# Side-chain changes in a minibinder against a DUF1854 domain-containing protein

The target is a DUF1854 domain-containing protein from the Microgenomates group.

Target sequence: MKKPTDQSVITYTGPEGLKQVTLNSLDADHDGLRLFEIKSMEEFVPQQEAEKIRQEFVNRKIYTKELSNVSYLEPWTDVEELVKTYWRFRYIDPKKFEIKTEILIYNDVVAMYDYREGIFCVEIHNKKLADMQKGLFDYLWNLAETPIIGPGGRTSLM

Starting binder: MSELFREFLEAFRRGDFEKALRLARKIMEEIREDSPFDDDDDGEASAQYFRYLFYKYYDDFGVDPGAFERFLRDLFRDDR

The two are predicted to dock like this:
């Protein structure tokens, strides 16, 4: 496996690239993973595989904070311990801050991708950039609100 | 699903809301005690997990969800 931290900007392509960026985030340390989310893993991996990755976050005890523009959800995963213990998600009104691309922040890493037409995926290994992005994420997190889970909500989150 | 949450759903389905409320409070206390996040939103996270469990299972138990949000509001109401 290619070493992702050798002072580089790493470019990935296609759904397999998005999957690899997600798998790389399983290396997150105790500070956890911060995520700006638009769509769930099911957009680029099969559901059964997405559930295995979610279980791996639980197995590795990786705490995650997710920000999205989605205010209303349905249960999206069968991995109950993820929802109970390791995952927190909040929503920001898109009129205040529209999330337009996915961003993962962990360790010294910022990964950015868009899974729609014109897919791009970049993984940047830079401590100063990661630290600054964590600060921006935390600022927005403190302004964000808790979404509602219920029937007829959106069924997709990370 | 925990046995405690199953008991909650059965009580809720029967309309035994006094028992349902006691069970819900106990479930919420257990969720809070286990929380790893070190901020003031533990009550919000507990409510979110409780909603997740309810909406994951309510249909399998034949539970009418129509009153749940009112019930949940009463559970987390700022008592004045």
């Amino acid at each position: 496996m290619k070493k992702p931290t050798d002072q580089s900007v790493i470019t990935y392509t296609g759904p397999e690239g998005l999957k690899q960026v997600t798998l790389n985030s399983l290396d997150a340390d105790h500070d956890g993973l911060r995520l700006f989310e638009i769509k769930s893993m099911e957009e680029f991996v099969p559901q059964q595989e997405a559930e295995k990755i979610r279980q791996e976050f639980v197995n590795r005890k990786i705490y995650t904070k997710e920000l999205s523009n989605v205010s209303y959800l349905e249960p999206w995963t069968d991995v109950e311990e993820l929802v109970k213990t390791y995952w927190r998600f909040r929503y920001i009104d898109p009129k205040k801050f529209e999330i337009k691309t996915e961003i993962l922040i962990y360790n010294d890493v910022v990964a950015m991708y868009d899974y729609r037409e014109g897919i791009f995926c970049v993984e940047i290994h830079n401590k100063k950039l990661a630290d600054m992005q964590k600060g921006l994420f935390d600022y927005l997190w403190n302004l964000a609100e808790t979404p509602i889970i219920g029937p007829g909500g959106r069924t997709s989150l990370m | 699903m925990s046995e405690l949450f199953r008991e909650f759903l059965e009580a809720f389905r029967r309309g035994d809301f006094e028992k349902a409320l006691r069970l819900a409070r106990k479930i919420m206390e257990e969720i809070r005690e286990d929380s790893p996040f070190d901020d003031d939103d533990d009550g919000e996270a507990s409510a979110q997990y409780f909603r997740y469990l309810f909406y994951k299972y309510y249909d399998d138990f034949g539970v009418d969800p129509g009153a749940f949000e009112r019930f949940l509001r009463d559970l987390f109401r700022d008592d004045r």

All structures here are computed, as is every verdict on whether a change strengthens, weakens or maintains binding; nothing was measured.

## 1. Q48I, Y49E, Y52F and K56R

Changing Q48I, Y49E, Y52F and K56R in the binder's third helix greatly reduces predicted binding. I48 adds contact with target T146, but E49 loses the tyrosine's contact with target V83. F52 lacks the hydroxyl that bonded to the target's T77 backbone. R56 keeps a salt bridge to target D78 but gives up the one to E80. These losses may all contribute, and the starting binder remains the current lead.

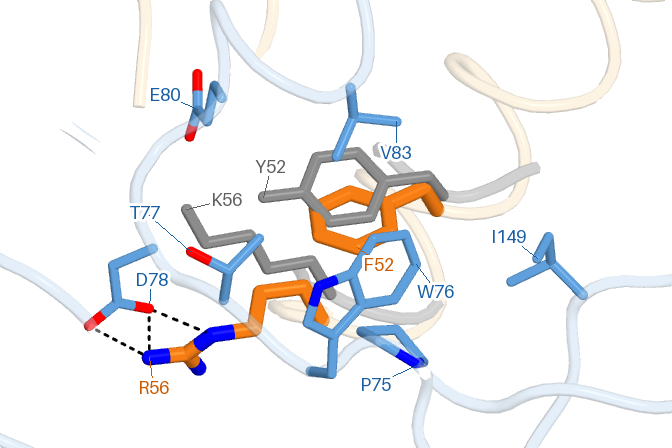
Y52F and K56R near target P75, T77, D78 and E80, with old side chains in gray, new ones in orange and target residues in blue. Only one of the repeated predictions is pictured each time, with dashes for its possible hydrogen bonds; some don't hold up in repeat predictions, and the text doesn't count them.

## 2. F37K and Y49R

With F37K and Y49R, the design scores far below the current lead. The loop residue F37 lay against target Y63, K65 and Y86 through R88, whereas lysine finds no lasting partner. R49 hydrogen-bonds to the backbone of target V83 and K84, but brings its positive charge close to target R88. The binder shifts, plausibly because this already basic patch accommodates further cations poorly.

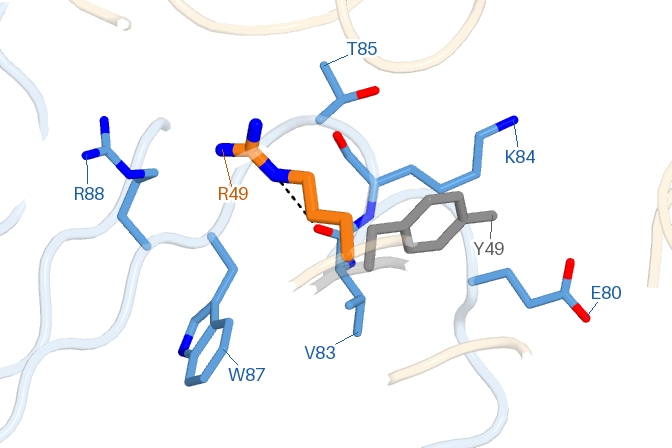
Y49R beside target V83, K84 and R88.

## 3. F37D, D41Y, Q48I and K56V

The combination F37D, D41Y, Q48I and K56V is strongly disfavored by the calculation. The binder cannot be placed reliably, so its new contacts are unknown. The changes remove the loop's aromatic ring and the charges that paired D41 with target R90 and K56 with target D78 and E80.

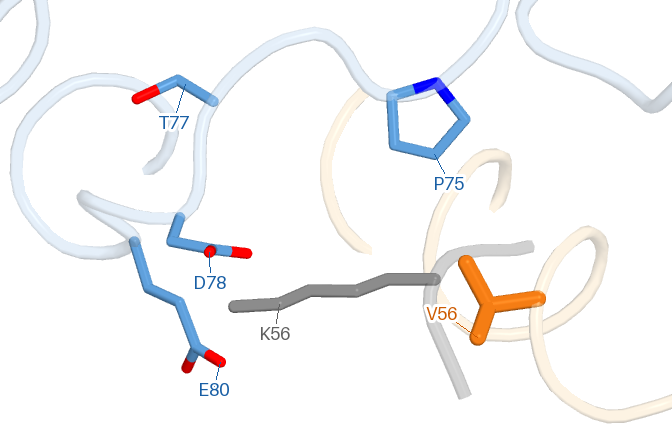
K56V laid onto the earlier design's pose, near target P75, D78 and E80.

## 4. D41Q and L53R

D41Q with L53R makes the binder less likely to bind, by the model. Neutral Q41 cannot keep the salt bridge to target R90, and R53, like the leucine, only grazes target E80. Binder K56 also loses its bridge to E80. Weaker charge pairing is a plausible cause.

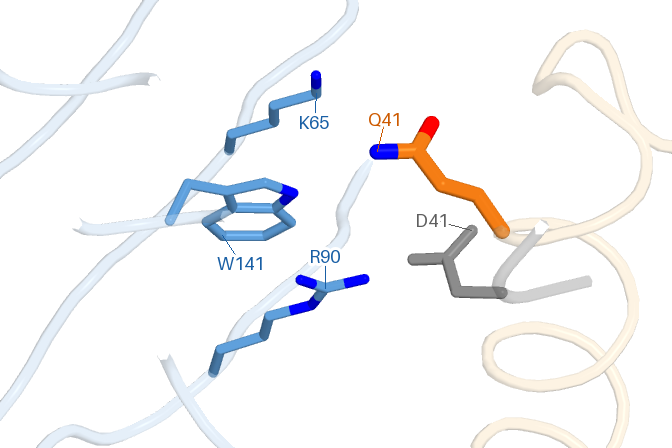
D41Q with target K65, R90 and W141.

## 5. Y55R and Y57K

Predicted binding falls sharply with Y55R and Y57K. Y55 covered target P75, I149, G150 and P151, a largely nonpolar surface suited to a flat ring. Arginine keeps only P75 of these, reaching instead to target Y72 and E74. K57 loses the tyrosine's hydrogen bond to target E80 and forms no salt bridge in return. The new polar contacts apparently cannot replace the rings.

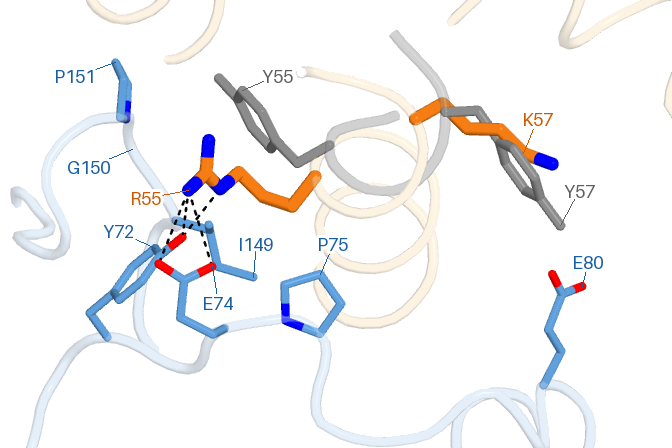
Y55R and Y57K among target Y72, E74, P75, E80, I149 and P151.

## 6. F37I and R51L

F37I and R51L leave predicted binding essentially unchanged, and neither is kept. I37 retains only target Y63 from the ring's broad footprint, while position 51 skims target I148 and I149 as before. A new salt bridge from binder E44 to target R90 may compensate, but the ring does not appear indispensable.

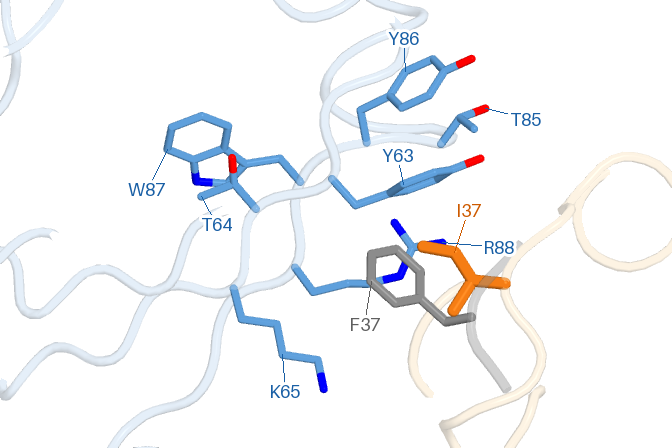
F37I beside target Y63, K65, Y86 and R88.

## 7. Q48V

The single change Q48V improves predicted binding, and this design becomes the current lead. Glutamine lay against target F89 and I149; valine contacts W87, P147 and I149. A compact hydrophobic side chain probably suits these nonpolar neighbors better than a flexible amide, which is costly to strip of water.

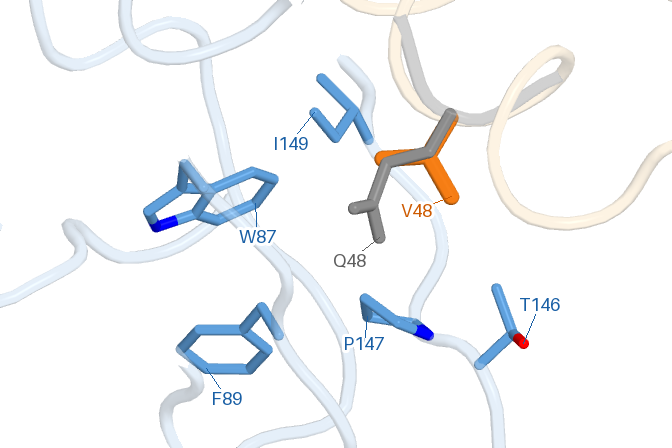
Q48V among target W87, F89, P147 and I149.

## 8. D34N and V48I

Adding D34N and V48I gives a design that scores below the current lead. N34 loses the salt bridge to target K84. The larger I48 touches target T146 and I149 but no longer W87 or P147. Either lost charge or a poorer fit could be responsible, and valine stays.

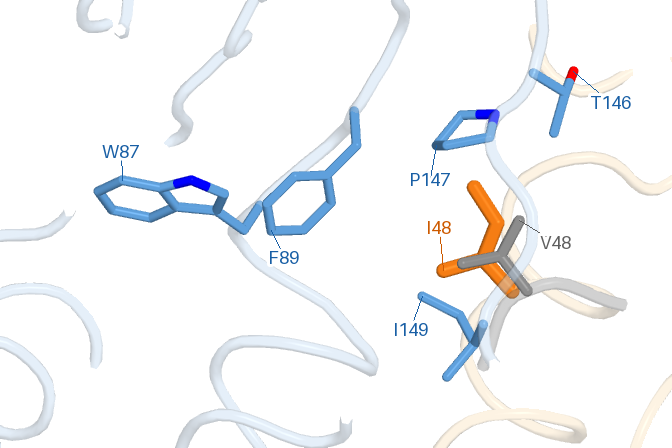
V48I with target W87, T146, P147 and I149.

## 9. S35Q, Y52F, Y55F and K56E

By the model, a binder carrying S35Q, Y52F, Y55F and K56E is far less likely to bind. No dependable arrangement emerges. In the current lead, S35 hydrogen-bonds to target R88 and Y52 to the target's T77 backbone. Besides disturbing those sites, the changes put an acid where K56 met target D78 and E80, which would be expected to repel it.

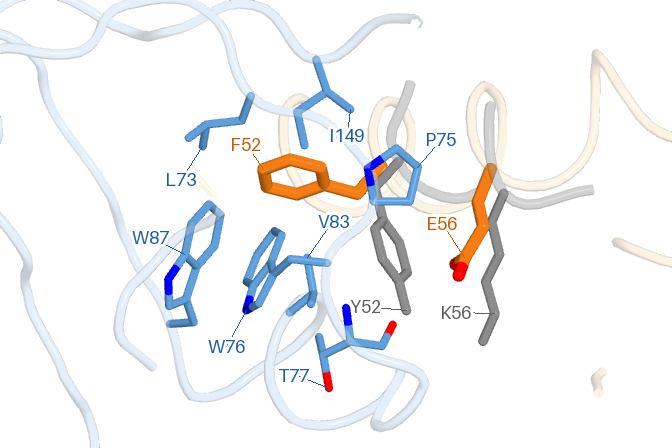
Y52F and K56E laid onto the earlier design's pose, near target P75, W76, T77 and V83.

## 10. Y49I, R51E, Y52F and K56F

The calculation heavily disfavors Y49I, R51E, Y52F and K56F together, again leaving the binder's position uncertain. Y49 had rested on target V83 and K84, and R51 on target I148. The phenylalanines can supply neither the hydroxyl bond of Y52 nor the salt bridges of K56, though no single change can be blamed.

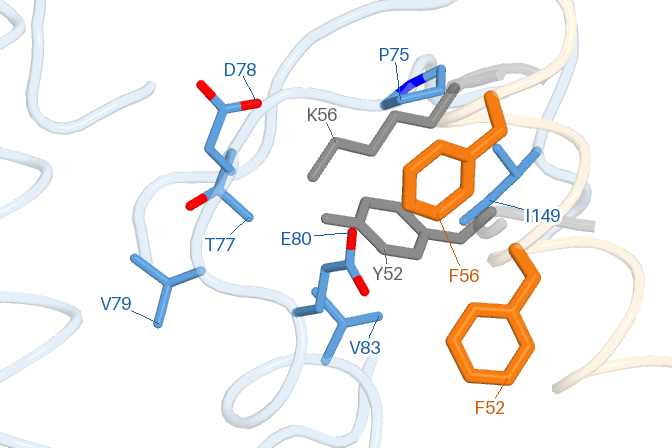
Y52F and K56F laid onto the earlier design's pose, near target T77, D78, E80 and V83.

## 11. P36T

With P36T, predicted binding holds about level, and proline is retained. Proline nestled against target Y63 and T85, whereas threonine hydrogen-bonds to Y63. Binder R51 also gains a bond to the target's I149 backbone. The exchange of nonpolar contact for hydrogen bonds seems roughly even.

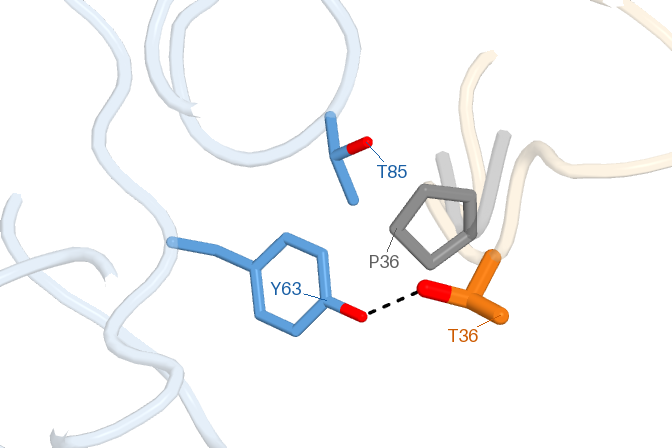
P36T beside target Y63 and T85.

## 12. K56Y

K56Y alone reduces predicted binding drastically, leaving no trustworthy model of the complex. Lysine ran along target P75, bonded to the D78 backbone and paired with the carboxylates of D78 and E80. A bulky neutral ring cannot reproduce that pairing. This result isolates position 56 and suggests that its loss contributed in designs 3, 9 and 10.

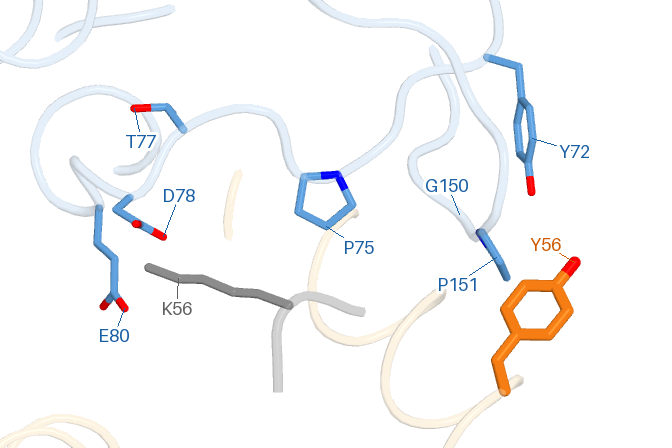
K56Y laid onto the earlier design's pose, near target P75, D78 and E80.

## 13. D40E and R51Q

The design with D40E and R51Q scores below the current lead. Position 40 stays clear of the target, while Q51 keeps target I148 and adds contact and a backbone hydrogen bond with I149. These local gains do not explain the decline. Losses elsewhere might: binder F37 leaves target K65 and Y86, and V48 leaves target W87.

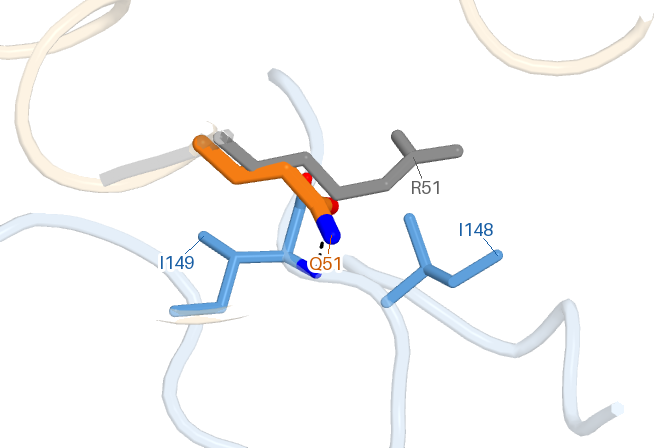
R51Q beside target I148 and I149.

## 14. I31V and D42N

I31V and D42N together are favored by the calculation, and both pass into the current lead. Neither original residue held a lasting contact. Now V31, in the second helix, brushes target K84 and R88, and N42 hydrogen-bonds to R88 as binder S35 lets go. Binder E30 replaces D34 as the partner of target K84, and D41 gains a salt bridge to target K65 and a hydrogen bond to W141. The benefit may come from this reorganized network, and cannot be assigned to either change alone.

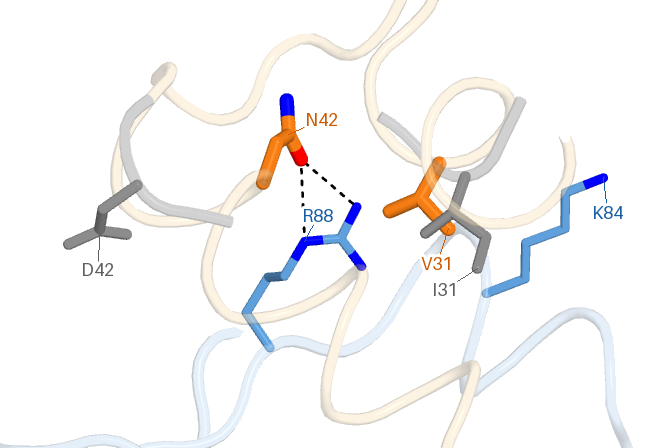
D42N and I31V near target K84 and R88, with the old binder laid onto the new pose.

## 15. F37Y, E44K, A45V and R51L

Predicted binding is much reduced by F37Y, E44K, A45V and R51L. Y37 keeps only target Y63 and K65, while V45 touches target R88 as alanine did. K44 loses the salt bridge to target R90, whose charge it now shares, and the hydrogen bond to T146. L51 cannot bond to the target's I149 backbone. Binder D41 also separates from target K65 and W141, so damage to the polar network is a likely explanation.

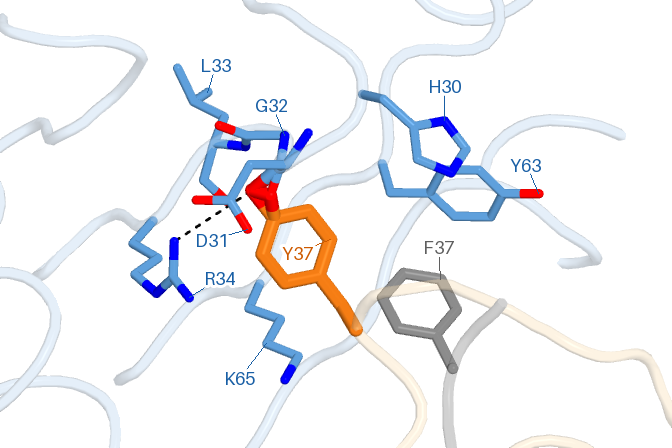
F37Y with nearby target residues, including R34, Y63 and K65.

## 16. L53K and Y58W

L53K combined with Y58W scores well below the current lead, a large drop. K53 gains a salt bridge to target E80, and W58, like tyrosine, only skims target P151. Neither contact explains the result. Elsewhere, binder D41 loses target K65, R51 its bond to target I149, and Y52 its contact with I149, hinting at a wider disturbance.

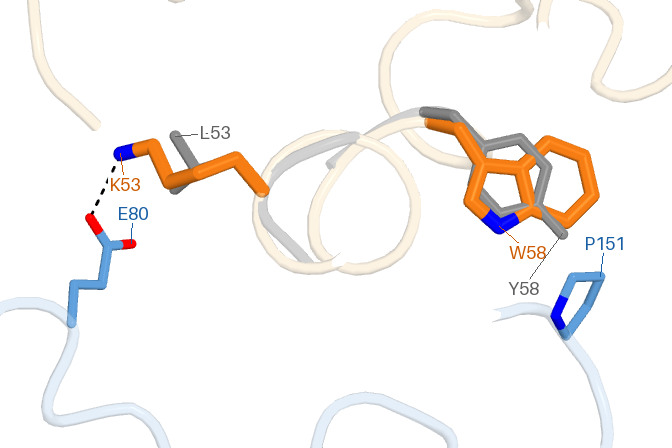
L53K and Y58W with target E80 and P151.

## 17. S35P, F37Y, D41H and V48E

With S35P, F37Y, D41H and V48E, the model finds the binder less likely to bind. P35 loses serine's faint contact with target R88, while Y37 gains hydrogen bonds to the target backbone at T64 and Y86. H41 abandons target K65, R90 and W141, E48 sets a charge against nonpolar target I149, and binder N42 releases R88. These costs probably outweigh the loop's new bonds.

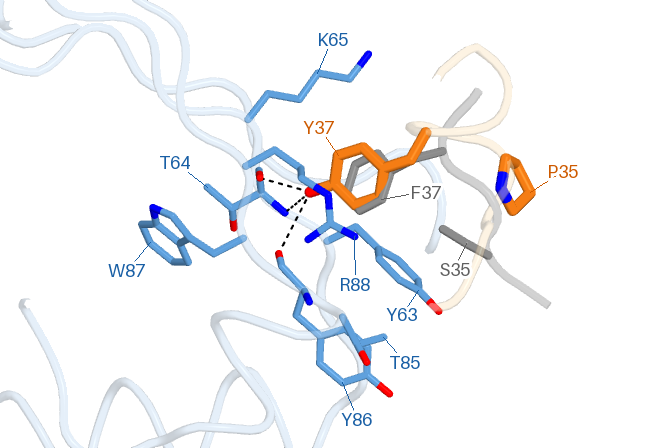
F37Y and S35P near target Y63, T64, K65, Y86 and R88.

## 18. K19E, D40E, E44Q and A45G

K19E, D40E, E44Q and A45G improve predicted binding, and all are kept. Position 19 makes no lasting target contact, and position 40 still only grazes target R90. Q44 exchanges the salt bridge to R90 for a hydrogen bond while keeping its bond to target T146. G45 largely withdraws from target R88, and binder V48 regains target P147. Removing the methyl group may let the helix settle, but the contacts do not establish which change helps.

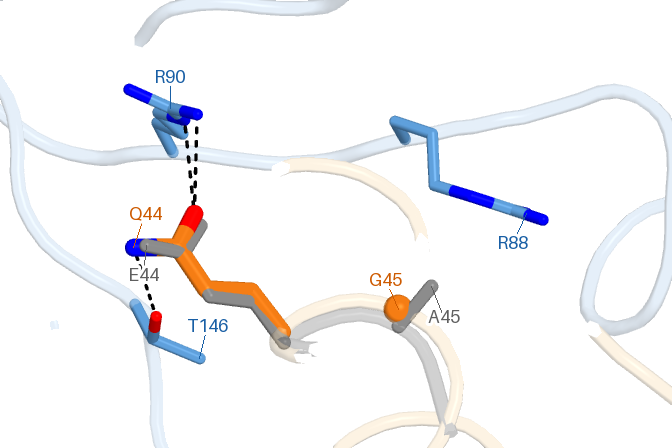
E44Q and A45G beside target R88, R90 and T146.

## The final design and what the target favors

Design 18 is the best overall. It carries K19E, I31V, D40E, D42N, E44Q, A45G and Q48V, scores far above the starting binder and has a confidently predicted interface.

Final binder: MSELFREFLEAFRRGDFEEALRLARKIMEEVREDSPFDDEDNGQGSAVYFRYLFYKYYDDFGVDPGAFERFLRDLFRDDR

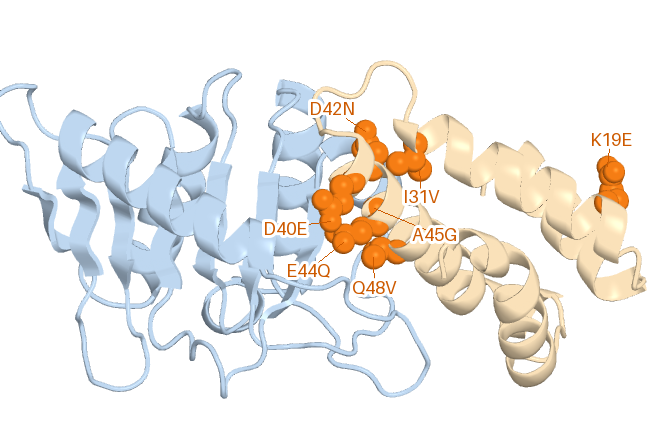
The final complex, with the target in pale blue, the binder in pale orange and side chains that differ from the start as orange spheres.

The predictions favor a third helix that matches the target's acidic, nonpolar and basic patches in turn. The clearest evidence comes from single changes: lysine at binder position 56, facing target D78 and E80, and valine at 48, against target P147 and I149. Tyrosines at 49, 52, 55 and 57 cover target V83, K84, P75, P151 and E80, and R51 bonds to the target's I149 backbone. Every design replacing one of these tyrosines fares worse, although always alongside other changes.

At the basic patch, the calculation favors aspartate at binder 41 for target K65, R90 and W141, with E30 pairing with target K84. The best design also uses amides at 42 and 44 to hydrogen-bond to target R88, R90 and T146, and glycine at 45. The loop is more forgiving: position 36 accepts threonine, and 37 appears to tolerate another hydrophobic residue against target Y63.

The predictions argue against replacing K56 or D41, putting larger or charged residues at 48, or bringing positive charges toward the basic patch at 37, 44 or 49. An added salt bridge or hydrogen bond is no assurance of better predicted binding when established contacts are lost with it.